The starting design was an 88-residue minibinder modelled against Pcc1, a subunit of the KEOPS complex, from Halobacteriales. Its first strand paired with a strand of the target, and its two helices lay across the target's helices. All structures and outcomes were computed rather than measured, with each mutation's effect inferred from the predicted interface.

Target sequence: MSADTGGDADAPRRATVRTEHDDPALVAASVRPDNTESMRTEVADGAVVTTIERDDTGGLRATTDDYVVNVTVAEELAQLAERHTTRNQ

Starting design: QEISKPMPIIIRFYNDDDDDDDYILYYLYTYYRKSLEELLMSIIKIYKKKAQRILNKMPNISEKDLVDLIVKDRREVKREYKEKRKKQ

The two are predicted to dock like this:
């Protein structure tokens, strides 16, 4: 039984971040190298979904904010690549 | 100079994982240019120009080299952002 043994809230806190992309595999590959062990990134249905678990709310928010920066920059560069290379024309 | 396509961001926070669902649903609409600090966006603009120059020289860049470029530039953006934000 993996159920909770207490009732008081020592359970890890979790967040999911979902973003949609024209090339979600590229974005996921670009953010995974900086993911910590508390993070897992998957691709599903045109989206990148990252799950984050931390021991406290402050850490969870900090990690989530940091990931949002990472995925935002990755998407900006991915869009640039599609517009300014001949690879996908 | 090009206008980037918006990337909506949906974030859900889950508090304690007891038998009752005890989660905080947080929806953050992000027009990513509007949701980021002006400092961060100015740094991103600089590194996009750098990346554009590299991409212009490599019209047949492999997918692996493209990922490496994005990872490298993203790390540089984040490092510079942290350093400049610390000095404010």
């Amino acid at each position: 039984m993996s159920a909770d043994t207490g009732g008081d809230a020592d359970a890890p806190r979790r967040a999911t971040v979902r973003t949609e992309h024209d090339d979600p595999a590229l974005v996921a590959a670009s953010v995974r190298p900086d993911n910590t062990e508390s993070m897992r990134t998957e691709v599903a249905d045109g989206a990148v979904v990252t799950t984050i678990e931390r021991d406290d709310t402050g850490g969870l928010r900090a990690t989530t904010d940091d990931y949002v920066v990472n995925v935002t920059v990755a998407e900006e560069l991915a869009q640039l690549a599609e517009r300014h290379t001949t690879r996908n024309q | 100079q090009e206008i980037s396509k918006p990337m909506p961001i949906i974030i859900r926070f889950y508090n304690d994982d007891d038998d009752d669902d005890d989660y905080i649903l947080y929806y953050l609409y992000t027009y990513y240019r509007k949701s980021l600090e002006e400092l961060l966006m100015s740094i991103i603009k600089i590194y996009k120009k750098k990346a554009q120059r590299i991409l212009n020289k490599m019209p047949n860049i492999s997918e692996k080299d493209l990922v490496d470029l994005i990872v490298k530039d993203r790390r540089e953006v984040k490092r510079e952002y942290k350093e400049k934000r610390k000095k404010q």

Along the paired strand, binder Met7, Ile9, Ile11 and Phe13 packed against the target, while Ile10, Arg12 and Tyr14 made backbone hydrogen bonds. The binder's first helix followed target Val69 to Leu80, and its second also reached target Leu26 to Asp34.

The first round, Glu63Arg in the second helix, was predicted to diminish binding. The glutamate had no steady partner, whereas arginine formed salt bridges with target Asp23 and Glu82 and lay against Leu26 and Ala81. Binder Leu66 lost its contact with target Leu26 and the first helix's contacts shifted, which may have outweighed the new charge pairs. The starting design remained the current lead.

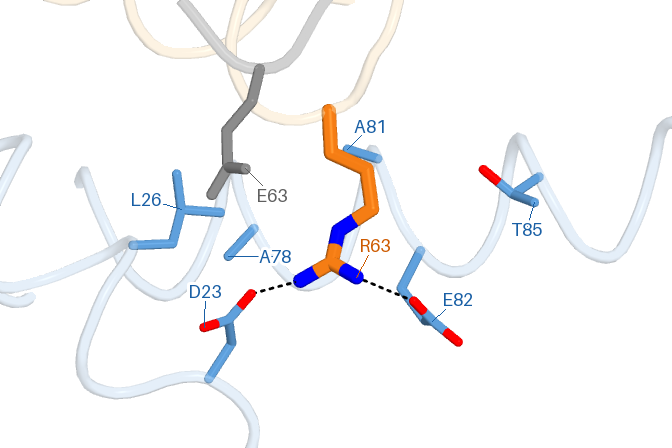
Glu63Arg near target Asp23, Leu26 and Glu82, with the old binder overlaid on the new pose, the old side chain in gray, the new in orange and target residues in blue. Here and below, any dashes link polar atoms that lie close in one sampled model; the text goes by what most predictions agree on, which may be fewer bonds.

Val67Ile, a turn further along, came out far behind in the prediction. Valine had rested on target Ala29, but isoleucine met Leu26 and Ser30 instead, and binder Leu66 again parted from target Leu26. A bulkier side chain branched next to the backbone may have disturbed the fit between the helices.

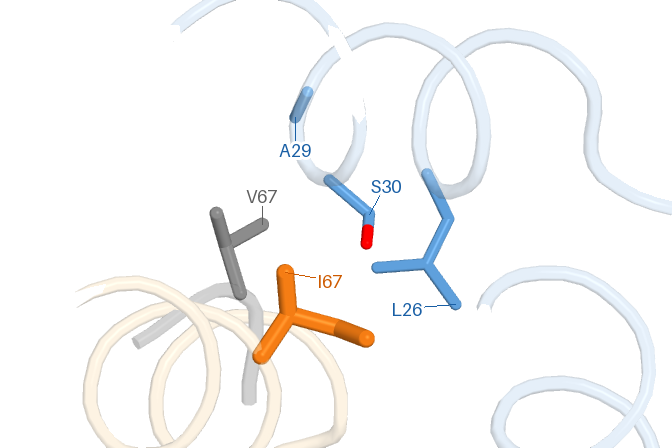
Val67Ile beside target Leu26, Ala29 and Ser30.

In the paired strand, Arg12Ser was expected to give a weaker binder. Both residues made the same backbone hydrogen bond with target Thr16, but binder Phe13 lost target Thr64, and binder Lys78 lost target Asp66. Serine's modest preference for strands may have left this segment less firmly set.

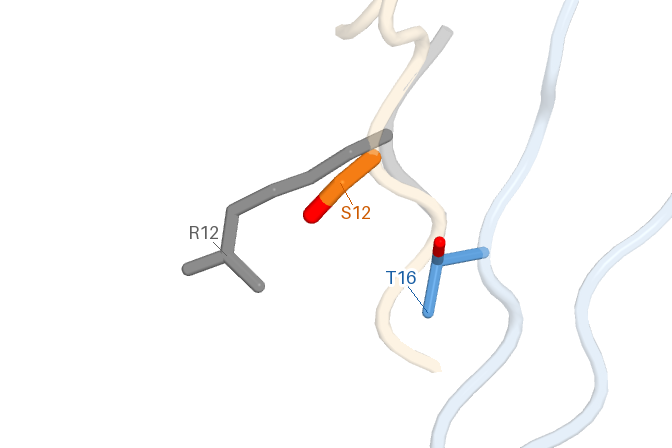
Arg12Ser opposite target Thr16.

Met7Gln was predicted to destabilize the complex severely. At the start of the strand, methionine had nestled among target Thr19, His21, Val71, Thr72 and Glu75. Glutamine touched only Glu20, and the polar contacts of binder Ser4 and Lys5 disappeared. The flexible, nonpolar methionine probably anchored this end of the binder in a pocket ill suited to an amide.

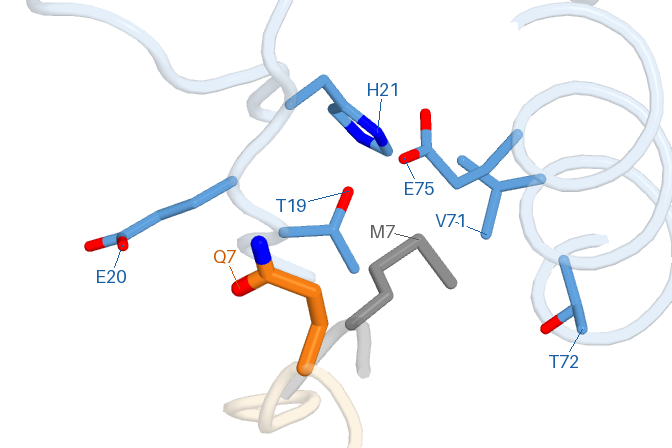
Met7Gln with target Thr19, Glu20, His21, Val71, Thr72 and Glu75.

Near the strand's other end, Phe13Tyr was predicted to be highly damaging. Phenylalanine had contacted target Ala15, Leu60 and Thr64, and tyrosine exchanged Thr64 for Pro12. Both binder helices lost some contacts too. The added hydroxyl may have been hard to accommodate without shifting the ring.

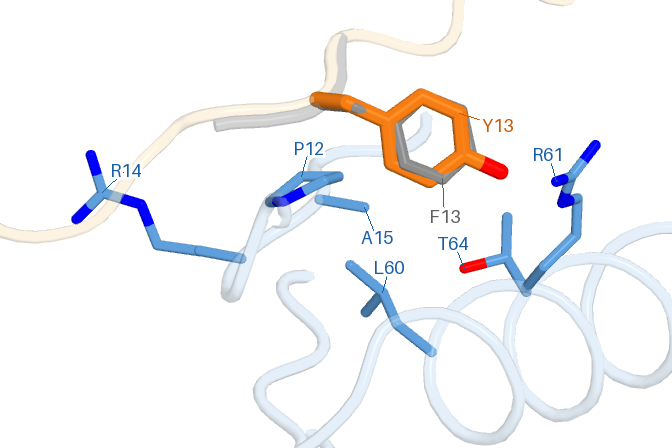
Phe13Tyr among target Pro12, Ala15, Leu60 and Thr64.

With Leu66Ala in the second helix, the design was expected to be a much weaker binder. Leucine had spanned target Leu26 and Ala81, while alanine only grazed Ala81. The shorter side chain likely left a hydrophobic gap between two target helices.

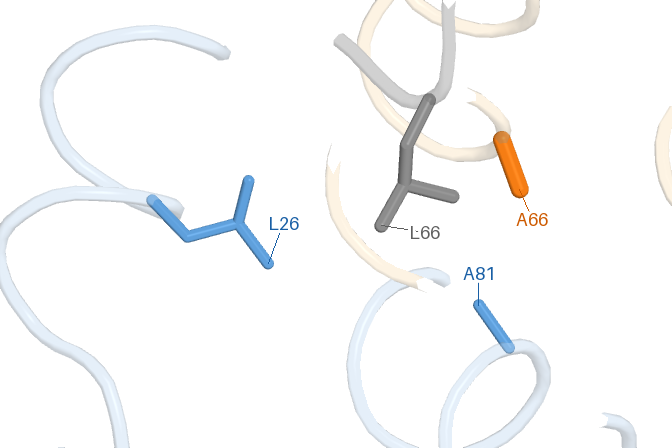
Leu66Ala with target Leu26 and Ala81.

Glu2Arg, in the N-terminal loop, left predicted binding about unchanged. Glutamate had only brushed target Arg83, and arginine found no lasting partner. Binder Lys5 lost its links to target Asp22 and Gln79, which suggested that they contributed little. The mutation was not kept.

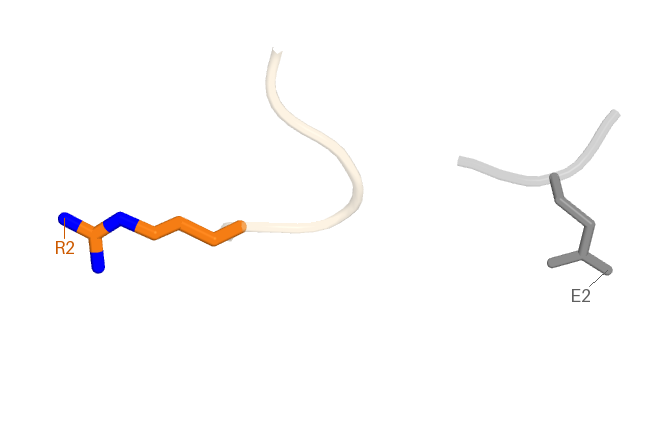
Glu2Arg with the old binder overlaid on the new pose and no target residue near enough to draw.

Lys48Met in the first helix was predicted to be tolerated, without improving on the current lead. Lysine had formed a salt bridge with target Glu76 while sitting near the like charge of Arg83. Methionine instead lay against Glu76 and Leu77, so added packing and relief from repulsion may have balanced the lost bridge.

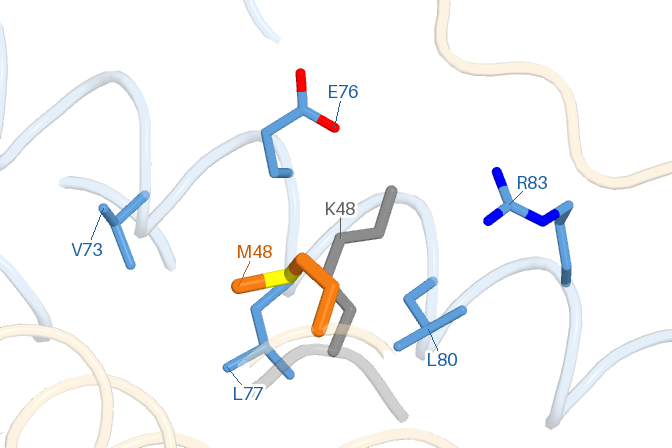
Lys48Met near target Glu76, Leu77 and Arg83.

Ile11Thr fell far behind in the prediction, and the binder could no longer be placed reliably. Isoleucine had sat against target Val17 and Thr64 in the middle of the paired strand. No new contacts could be trusted, but a smaller, polar side chain plausibly undermined the packing there.

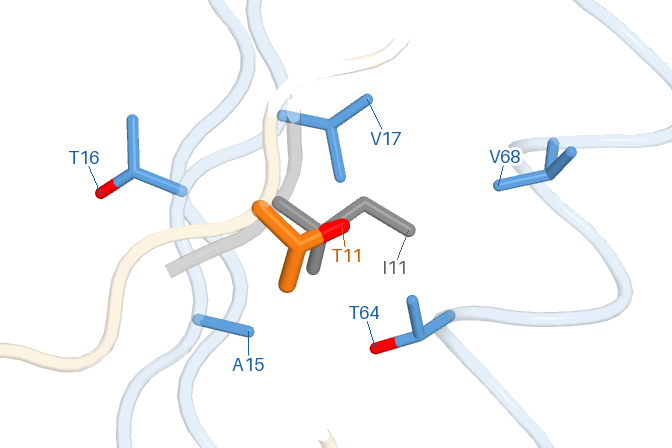
Ile11Thr with target Val17, Thr64 and Val68.

Asp73Ser in the second helix was predicted to boost binding. Aspartate had scarcely reached target Leu77, whereas serine settled against it. Binder Ile9 also gained contacts with target Val17 and Val68, although binder Val71 lost target Pro33. Removing a charge beside a hydrophobic residue may have made this surface easier to bury. This design became the current lead.

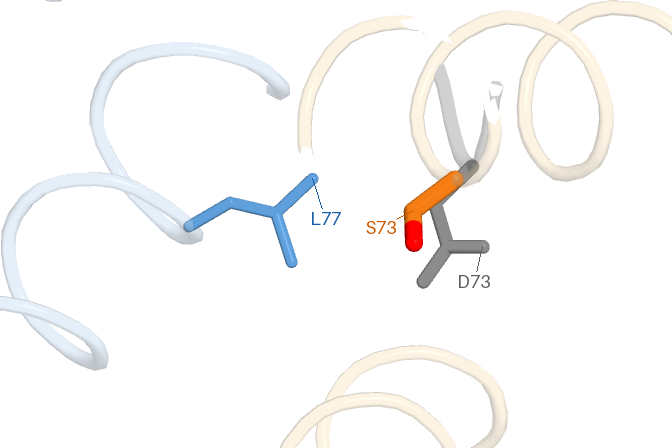
Asp73Ser beside target Leu77.

Added to that lead, Leu40His in the first helix was predicted to diminish binding. Histidine kept leucine's contact with target Val69, but binder Met7, Arg74 and Tyr81 each lost an interaction. A polar ring was probably a poorer match for the valine than leucine had been.

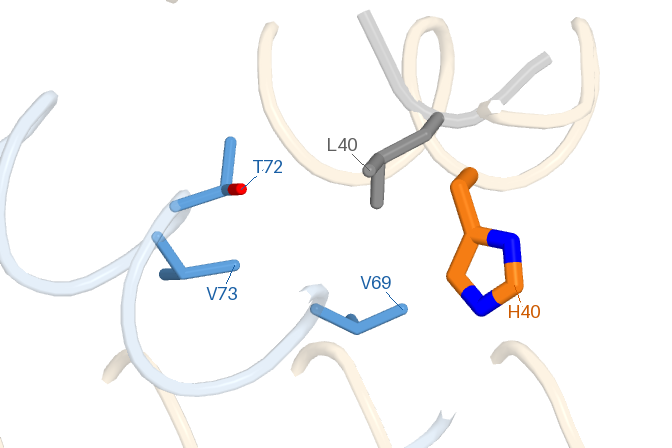
Leu40His near target Val69, Thr72 and Val73.

Leu55Ala, further along the same helix, was predicted to destabilize the complex greatly. Leucine had covered target Leu80 and His84, with a backbone hydrogen bond to the latter, and alanine made only glancing contact with His84. Binder Pro8 and Ile9 lost contacts as well, suggesting that the leucine's bulk helped seat the whole binder.

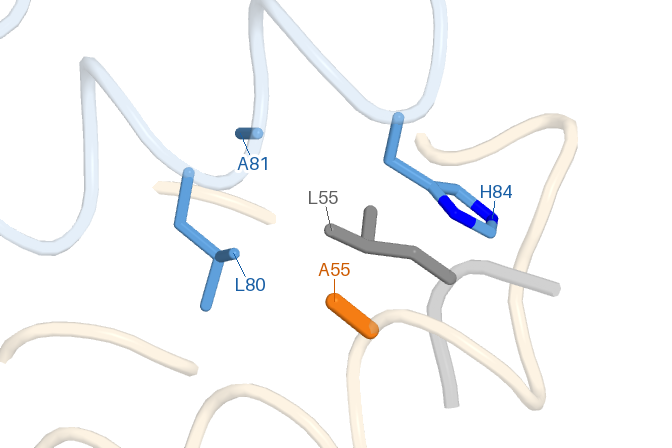
Leu55Ala with target Leu80, Ala81 and His84.

Tyr14Glu, at the end of the paired strand, came out level in the prediction and was not retained. Glutamate preserved the backbone hydrogen bond and packing with target Arg14, and traded tyrosine's contact with Thr16 for a salt bridge to Arg14. The exchange appeared to be roughly even.

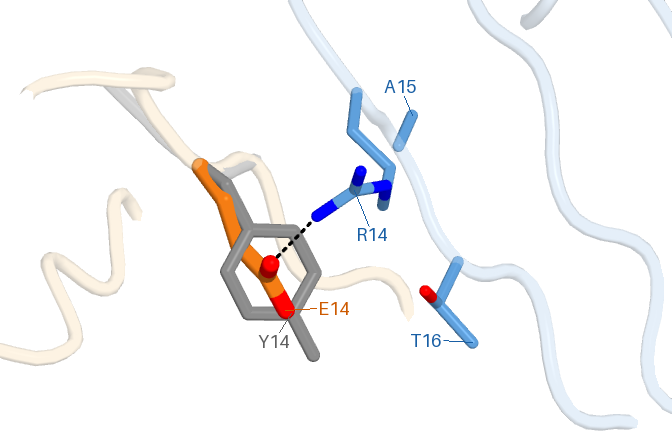
Tyr14Glu opposite target Arg14, Ala15 and Thr16.

Arg74Val in the second helix was predicted to stabilize the complex. Arginine had made a salt bridge with target Asp34 and hydrogen bonds to Asn70 and the Ser30 backbone. Valine gave these up, stayed against target Asn70 and Val73 and added Ala74, while binder Val71 regained target Pro33. A compact hydrophobic residue may have suited this spot better than a long, charged one that is costly to bury. Asp73Ser/Arg74Val became the current lead.

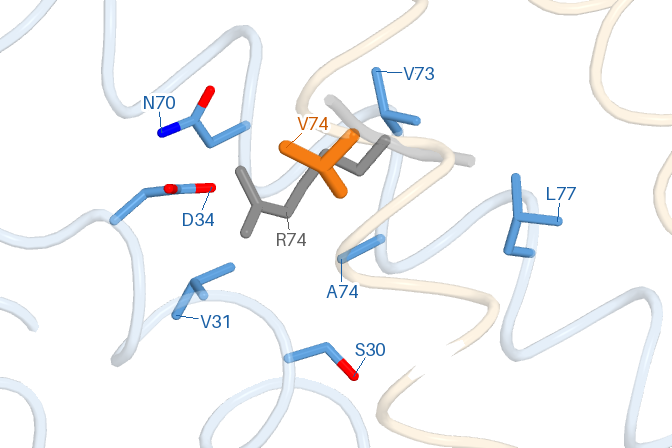
Arg74Val among target Ser30, Asp34, Asn70, Val73 and Ala74.

On this background, Arg12Thr was predicted to be neutral, and arginine stayed. The backbone hydrogen bond with target Thr16 persisted, and binder Leu40 and Met41 picked up target Thr72 and Glu76, respectively. Since threonine favors strands more than serine does, the position seemed to need support for the strand rather than a positive charge.

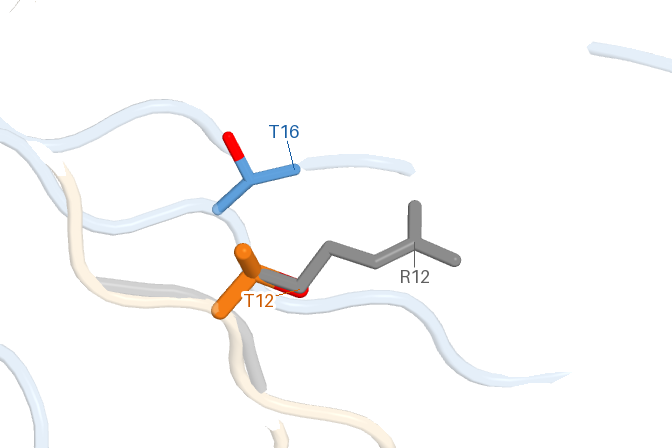
Arg12Thr opposite target Thr16.

The loop mutation Arg33His made no appreciable difference to predicted binding and was set aside. Arginine's salt bridge with target Glu76 vanished, and histidine made no steady contact in its place, so the bridge appeared dispensable.

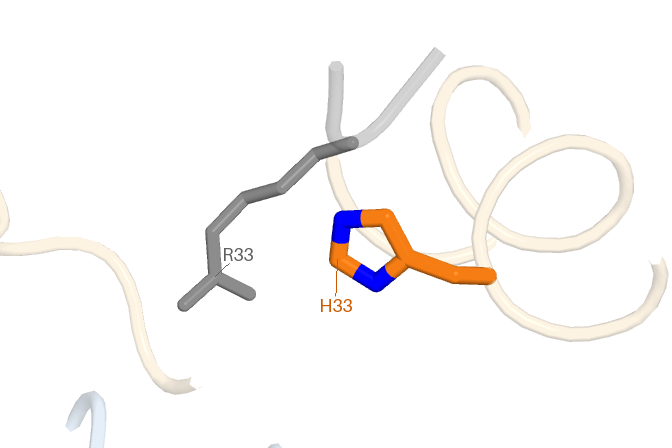
Arg33His with the old binder overlaid on the new pose and no target residue near enough to draw.

Tyr29Phe in the binder's second strand was expected to bind about as well as the current lead, which stood. Neither ring consistently touched the target, so the hydroxyl had no evident role at the interface.

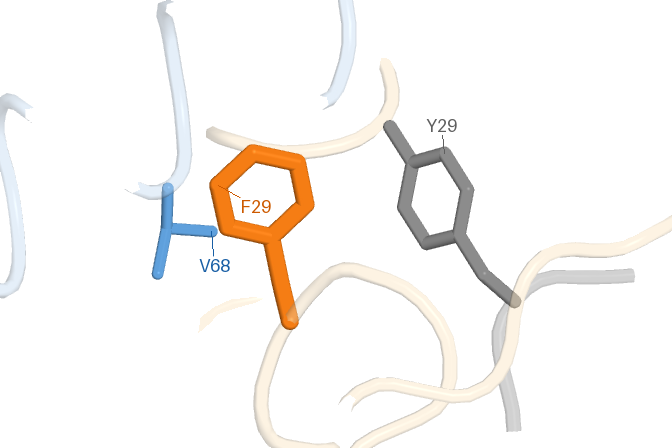
Tyr29Phe near target Val68, with the old binder overlaid on the new pose.

Val67Arg in the second helix was predicted to be tolerated, with no gain to carry forward. Like valine, arginine rested on target Ala29. Binder Lys78 swapped a hydrogen bond to target Asn70 for a salt bridge with Asp34, and binder Ser73 and Arg75 lost some packing. Size alone therefore could not explain the isoleucine result, and arginine's flexibility may have let it fit where isoleucine did not.

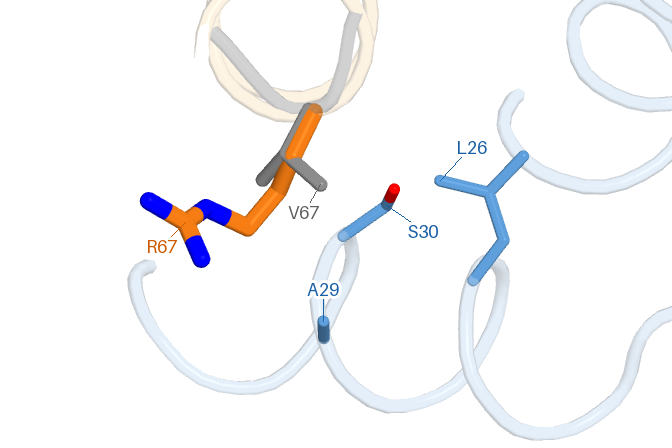
Val67Arg beside target Leu26, Ala29 and Ser30.

The best design overall was Asp73Ser/Arg74Val. It was expected to be a stronger binder than the starting design, and its interface was predicted with confidence.

Final design: QEISKPMPIIIRFYNDDDDDDDYILYYLYTYYRKSLEELLMSIIKIYKKKAQRILNKMPNISEKDLVDLIVKSVREVKREYKEKRKKQ

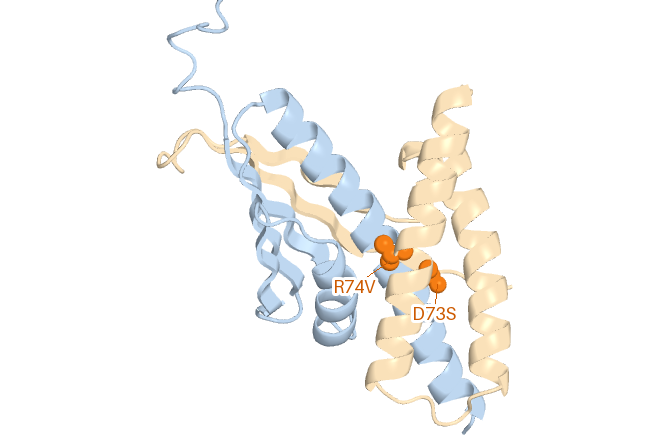
The final complex, with the target in pale blue, the binder in pale orange and the Asp73Ser/Arg74Val side chains as orange spheres.

Taken together, the predictions favored a binder that paired its backbone with target Arg14 to Arg18 and backed that pairing with well-fitted hydrophobic side chains. Binder Met7, Ile11 and Phe13 carried the strand, and Leu55 and Leu66 anchored the helices, with help from Leu40. Facing target Asn70 to Leu77, the preferred binder residues were compact and uncharged: serine at 73 and valine at 74. Binder position 12 accepted arginine or threonine, position 67 accepted valine or arginine, and positions 2, 14, 29, 33 and 48 each tolerated the one substitution tried.

The predictions argued against adding polarity at binder positions 7, 11, 13 or 40, trimming Leu55 or Leu66 to alanine, and placing serine at 12 or isoleucine at 67. Extra salt bridges were a poor guide to predicted binding, which appeared to depend more on close nonpolar packing.